User: The target is a DUF3343 domain-containing protein from Clostridiaceae.

Target sequence: MEEFYLLTFKNTHDAIGCEKLLKEKKLMLQIMPTPTSMTKSCGISIKVSKESIEEIKALINRNELSVKVIYLYIERQFTVINIDK

Starting minibinder: NPPLSRERAEELLAILERLAYLARDDKNSYNLVRGTIAQFKDFAKPAMKGEADVRAFYNSMEDIFGYLYVYLGENKEAVALMKRFMELLGRLLQ

Advisor: All structures and binding changes here are a computer model's predictions, not measurements.

User: What does Asp63Glu/Ile64Leu do? In the binder's third helix, Asp63 rests against target Cys42 and Gly43 and hydrogen-bonds to the Gly43 backbone, while Ile64 contacts target Ile44.

Advisor: Predicted binding is far weaker, and the variant has no reliable placement on the target. Both swaps preserve chemical character, so geometry may matter: glutamate is longer, and leucine branches at a different carbon.

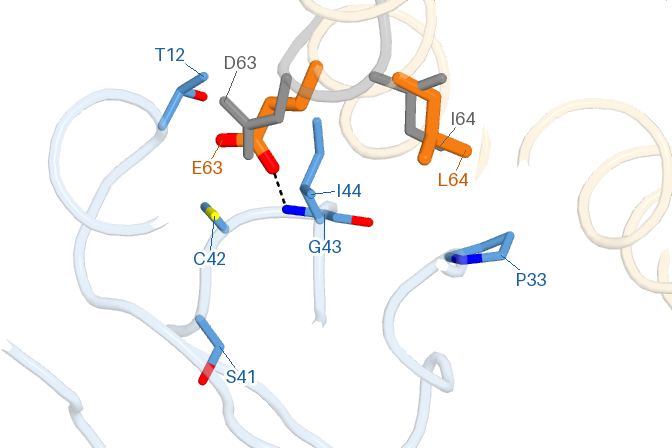
Asp63Glu/Ile64Leu near target Cys42, Gly43 and Ile44, with old side chains gray, new ones orange and target residues blue. Only one of the repeated predictions is pictured each time, with dashes for its possible hydrogen bonds; a bond that most other predictions lack is treated as absent in the text.

User: Next is Leu32Trp/Gly35Met, in the binder's second helix. Leu32 lies against target Ile31, Met32, Pro33 and Ile44, and Gly35 grazes Pro33.

Advisor: The modelled interface deteriorates sharply, leaving the binding arrangement uncertain. Both swaps add considerable bulk, which this hydrophobic patch may have no room for.

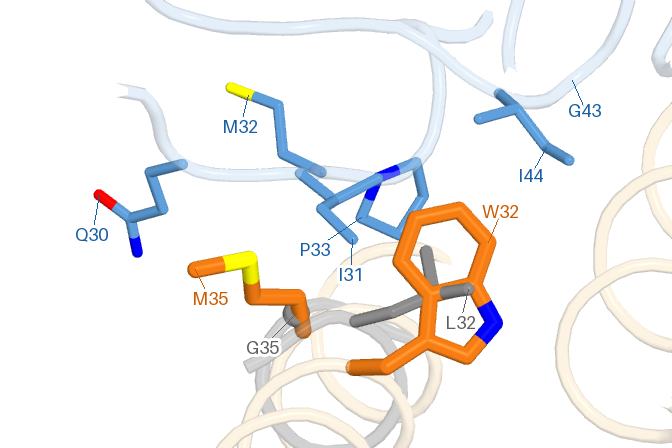
Leu32Trp/Gly35Met beside target Ile31, Met32, Pro33 and Ile44.

User: What about Asn28Leu/Tyr67Leu? Asn28 in helix two and Tyr67 in helix three both hydrogen-bond to target Glu19 and touch target Ile31. Tyr67 also covers target Ile16 and Ile44.

Advisor: This variant comes out far behind in the prediction, without a dependable pose. Leucine side chains cannot hydrogen-bond, so leaving the Glu19 carboxylate without these partners is a plausible cost.

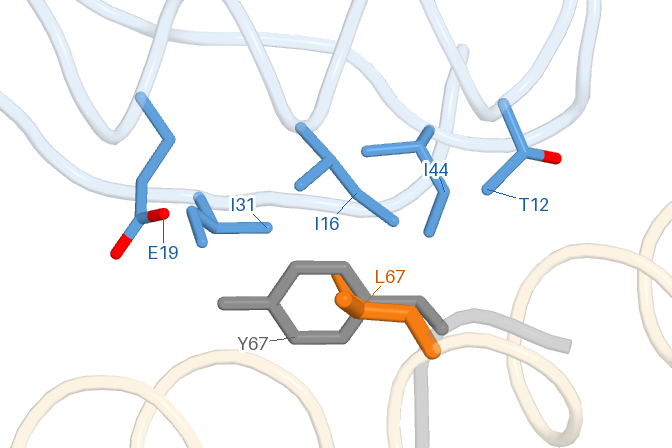
Tyr67Leu with target Ile16, Glu19, Ile31 and Ile44.

User: And Asn31Tyr/Leu32Phe? Binder Asn31 leans on target Gln30, next to Leu32 on its hydrophobic patch.

Advisor: Predicted binding is much weaker. Phe32 keeps leucine's partners, but Tyr31 only brushes Gln30. Binder Asn28 loses target Glu19 and Ile31, and binder Gln39 stops resting on target Thr36. Binder Phe57 and Ile64 gain contacts with target Thr36 and Pro33, respectively. The rings may shift the binder, giving up better contacts than they create.

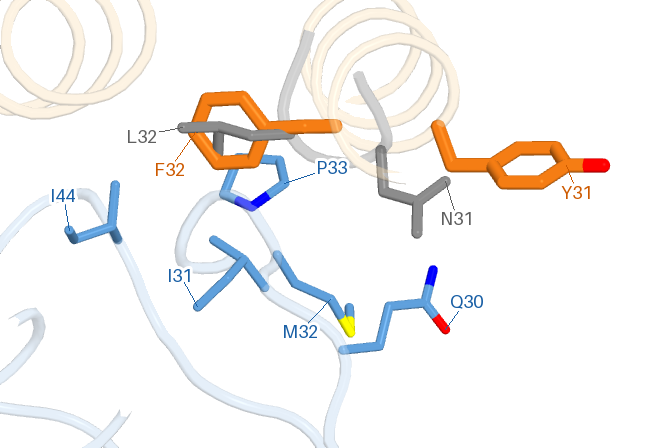
Asn31Tyr/Leu32Phe along target Gln30, Ile31, Met32 and Pro33.

User: How does Leu32Gln/Asp63Arg fare? It replaces the binder's leucine over target Ile31 and Ile44, and its aspartate bonded to target Gly43.

Advisor: It falls far behind in the prediction, and no trustworthy pose emerges. Glutamine brings a polar amide to a greasy surface, while arginine replaces a short acid with a long, positive chain. Either could be responsible.

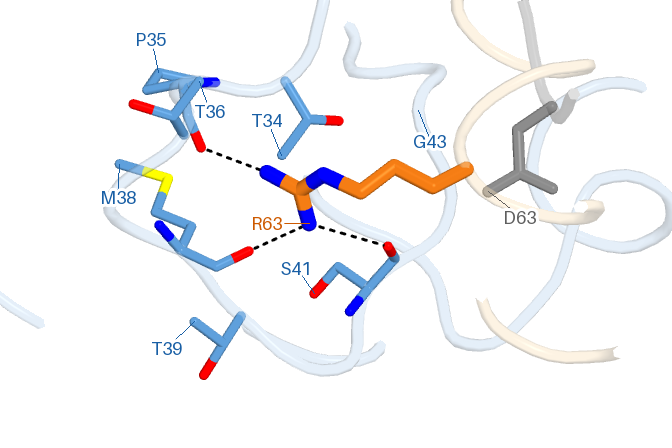
Asp63Arg near target Thr34, Ser41 and Gly43.

User: Consider Thr36Trp/Gln39Asn in helix two. Binder Thr36 just skims target Pro33. Gln39 contacts target Pro33 and Thr36 and hydrogen-bonds to the backbone of target Thr34.

Advisor: The modelled interface deteriorates greatly. Trp36 settles against target Pro33 and Gly43 and bonds to the Gly43 backbone, but binder Asp63 loses its packing on Gly43, and Ile64 its contact with target Ile44. Asn39 only grazes target Thr34 and Thr36. Tryptophan may crowd its neighbours, while asparagine seems too short for glutamine's hydrogen bond.

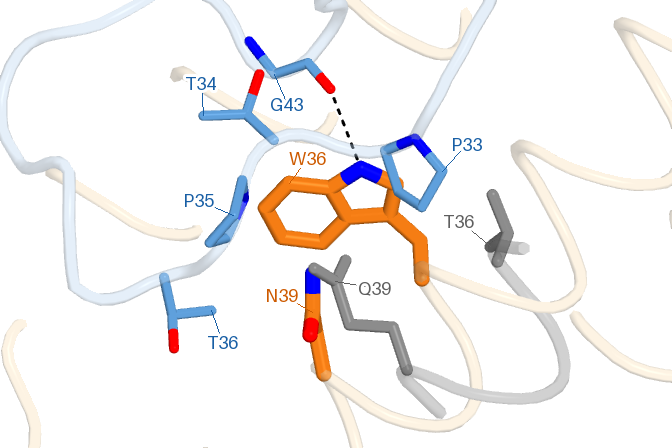
Thr36Trp/Gln39Asn near target Pro33, Thr34, Thr36 and Gly43.

User: What happens with Ser60Leu/Tyr67Gln? Ser60, in helix three, lightly touches target Gly43, while Tyr67 spans target Ile16, Glu19, Ile31 and Ile44.

Advisor: Predicted binding is far weaker, and the binder's position is unresolved. Glutamine can hydrogen-bond but offers the isoleucines little hydrophobic surface. That could explain the result, though Leu60 may contribute.

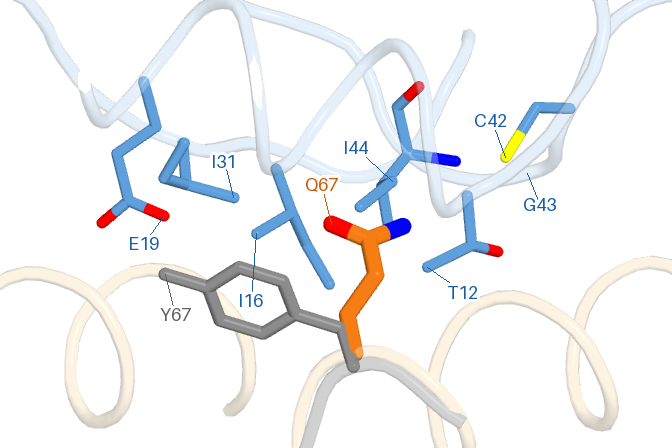
Tyr67Gln, laid onto the earlier design's pose, with target Ile16, Glu19, Ile31 and Ile44.

User: And Asn31Arg/Asp63Tyr? The binder's asparagine touches target Gln30, and its aspartate sits against target Cys42 and Gly43.

Advisor: In the prediction, this one lands well behind. Arg31 still meets Gln30, and Tyr63 still lies against Cys42 and Gly43, but the hydrogen bond to the Gly43 backbone is gone. Packing alone may not replace that bond, although arginine's size or charge could also hurt.

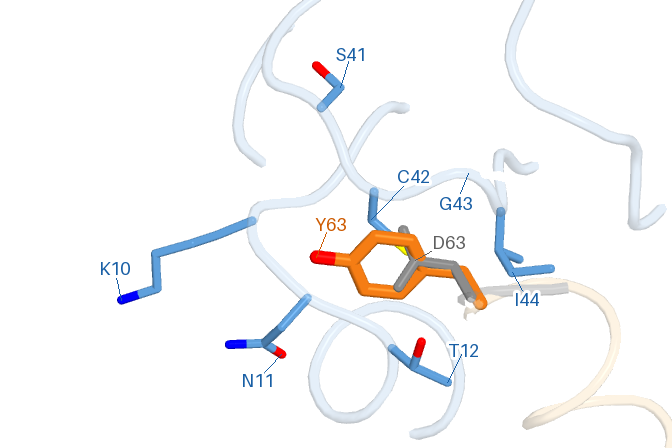
Asp63Tyr beside target Cys42, Gly43 and Ile44.

User: Next comes Asn28Met/Ile64Ala. Binder Asn28 bonds to target Glu19 and touches target Ile31, and Ile64 meets target Ile44.

Advisor: The modelled interface deteriorates severely, with no convincing way to seat the binder. Methionine cannot donate asparagine's hydrogen bond, and alanine probably leaves a gap beside Ile44.

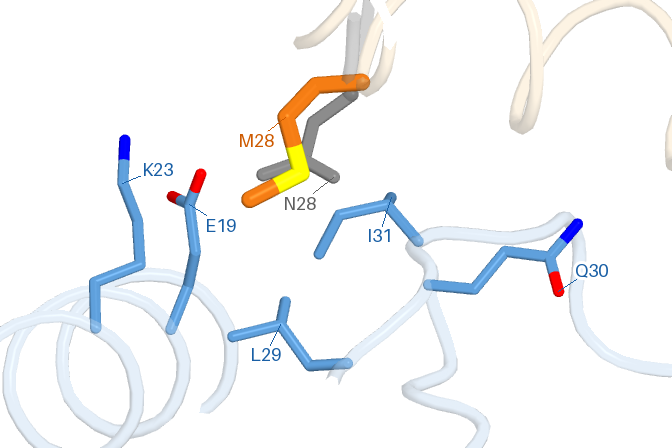
Asn28Met near target Glu19, Lys23 and Ile31.

User: What of Leu32Lys/Asp63Ser? Again these are the binder's leucine on the patch around target Pro33 and its aspartate at target Gly43.

Advisor: Predicted binding is much weaker, and the pose is uncertain. Burying lysine's charge among hydrophobic residues is likely costly, and serine may not reach the backbone as aspartate does.

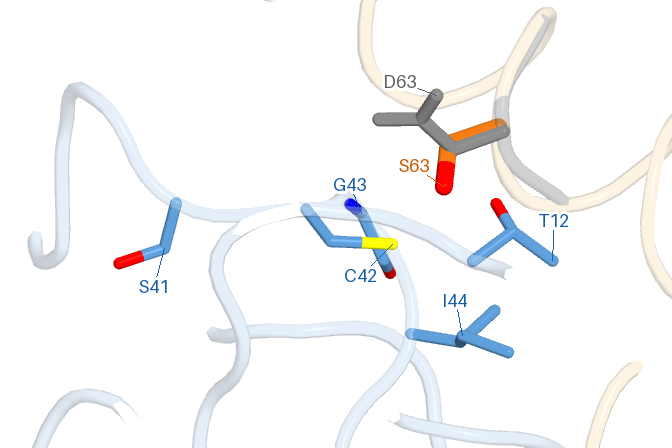
Asp63Ser, laid onto the earlier design's pose, near target Cys42 and Gly43.

User: How about Leu32His/Tyr67Gln? Both original binder residues contact target Ile31 and Ile44.

Advisor: The variant ends up far behind in the prediction and lacks a credible placement. Both replacements are more polar, so those isoleucines probably lose hydrophobic cover from both binder helices.

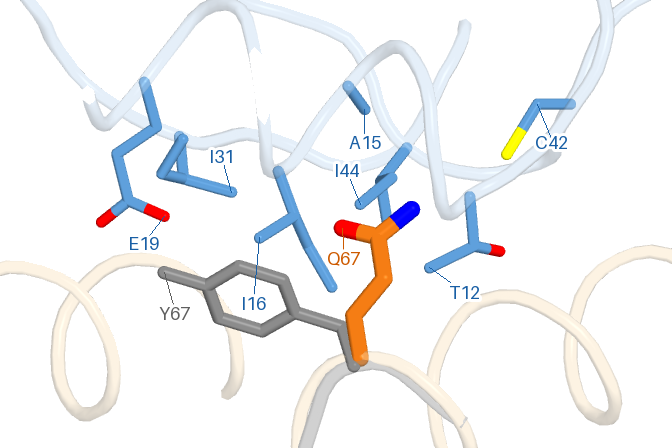
Tyr67Gln, laid onto the earlier design's pose, among target Ile16, Glu19, Ile31 and Ile44.

User: What does Asp26His/Asn31Asp do? Asp26 sits in a binder loop with no lasting target contact, and Asn31 rests on target Gln30.

Advisor: The modelled interface improves, so this replaces the starting design as the running best. His26 lightly touches target Glu19 and Lys23, and Asp31 stays against Gln30. Removing a negative charge near Glu19 may help, and aspartate keeps asparagine's compact shape, unlike tyrosine or arginine. The contacts change too little to show which swap matters.

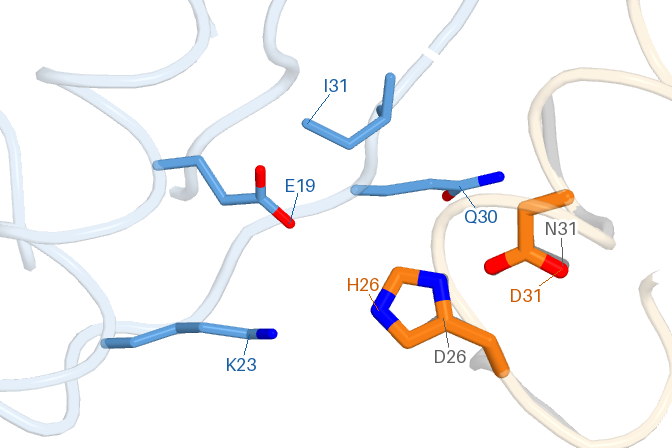
Asp26His/Asn31Asp near target Glu19, Lys23 and Gln30.

User: On that new background, what about Asp63Gln/Tyr67Phe? Binder Asp63 hydrogen-bonds to target Gly43, and Tyr67 to target Glu19.

Advisor: Predicted binding is far weaker than for the running best, with no well-defined pose. Phenylalanine keeps the ring but lacks the hydroxyl for Glu19, while glutamine is longer than aspartate and uncharged. Both hydrogen bonds may be compromised.

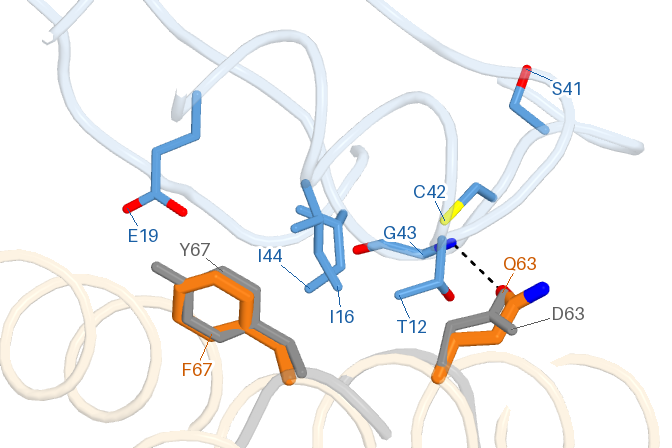
Asp63Gln/Tyr67Phe with target Ile16, Glu19, Cys42 and Gly43.

User: And Ser60Arg/Tyr69Glu, both in the binder's third helix? Ser60 skims target Gly43, and Tyr69 makes no consistent target contact.

Advisor: This variant comes out ahead in the prediction and becomes the running best. Arg60 lies against target Thr34 and Thr36 and hydrogen-bonds to the Thr34 backbone, although binder Gln39 loses its contact with Thr36. Glu69 still has no regular partner on the target. Arginine's reach and hydrogen-bond donors, which leucine lacks, are the likelier explanation, but an indirect effect of Glu69 remains possible.

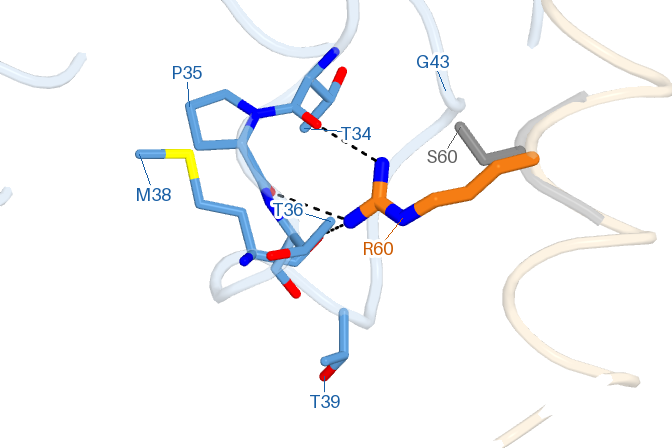
Ser60Arg beside target Thr34, Pro35 and Thr36.

User: What about Ile64Val/Val70Phe, in the same helix? Ile64 contacts target Ile44, and Val70 grazes target Ile16.

Advisor: Predicted binding is essentially unchanged, so neither swap is kept. Val64 still meets Ile44, Phe70 rests on target Ile16 and Lys20, and binder Tyr71 now packs against target Glu19. Valine shares isoleucine's branching near the backbone, which leucine and alanine lack, and that may preserve the fit. Alternatively, a gain from Phe70 could mask a loss from Val64.

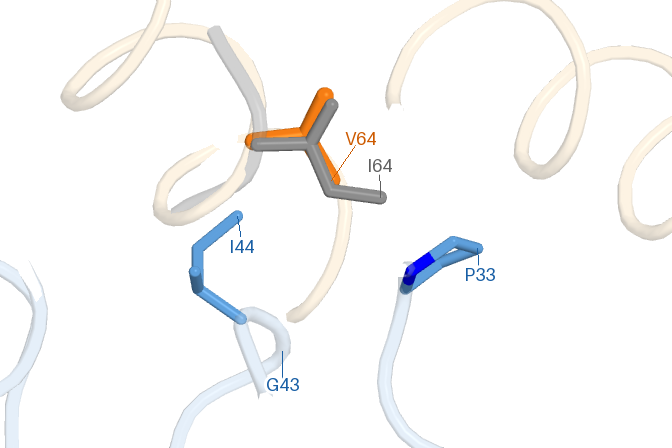
Ile64Val near target Pro33, Gly43 and Ile44.

User: How does Tyr67Met/Tyr71Pro fare? Both tyrosines in binder helix three hydrogen-bond to target Glu19 in the running best, and Tyr67 also covers target Ile16, Ile31 and Ile44.

Advisor: The modelled interface deteriorates, and the running best stands. Met67 keeps tyrosine's packing partners, but Pro71 has no stable target contact, and neither bonds to Glu19. Binder Asp63 gains a hydrogen bond to target Thr12, while Arg60 loses its packing on target Thr34. The missing Glu19 bonds are a likely cause, and proline may also distort the helix.

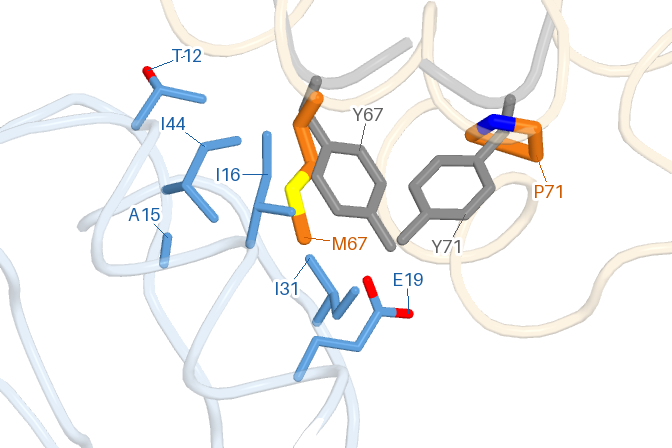
Tyr67Met/Tyr71Pro with target Ile16, Glu19, Ile31 and Ile44.

User: Which design is best overall?

Advisor: It is the one carrying Asp26His/Asn31Asp/Ser60Arg/Tyr69Glu. Its predicted binding is far stronger than the starting design's, and its interface is modelled with confidence.

Final sequence: NPPLSRERAEELLAILERLAYLARDHKNSYDLVRGTIAQFKDFAKPAMKGEADVRAFYNRMEDIFGYLEVYLGENKEAVALMKRFMELLGRLLQ

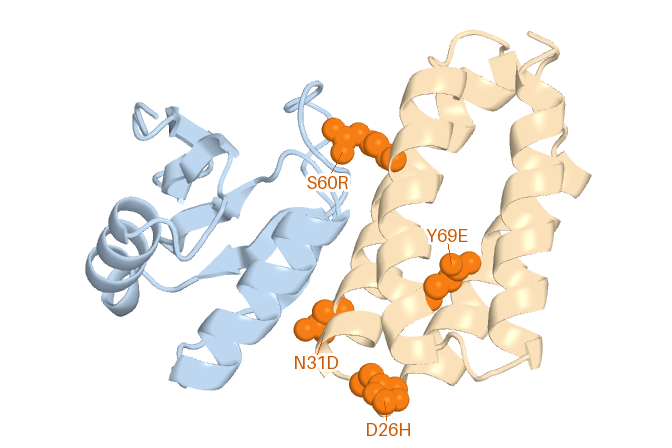
The final complex, with the target pale blue, the binder pale orange and side chains that differ from the start as orange spheres.

User: So what does this target want from a binder?

Advisor: The predictions favor a closely fitted hydrophobic centre bordered by hydrogen bonds. Binder Leu32 covers target Ile31, Met32, Pro33 and Ile44, and position 64 suits a beta-branched side chain, isoleucine or possibly valine, against Ile44. Binder Tyr67 provides both a ring for the target's isoleucines and a hydroxyl for its Glu19, which also accepts hydrogen bonds from binder Asn28 and Tyr71.

The target's loops offer backbone groups: Gly43 to the binder's short, acidic Asp63, and Thr34 to its longer, polar Gln39 and Arg60. A compact polar residue suits binder position 31, where aspartate hydrogen-bonds to target Gln30 in the final model.

Because every variant pairs two swaps, these individual preferences are inferences. With that limit, the predictions favor adding contacts at the rim while preserving the centre. They argue against aromatic, polar or charged replacements for binder Leu32, extra bulk at binder positions 35 and 36, shortening Gln39, replacing Asp63 or Tyr67, and depriving target Glu19 of its hydrogen-bond donors.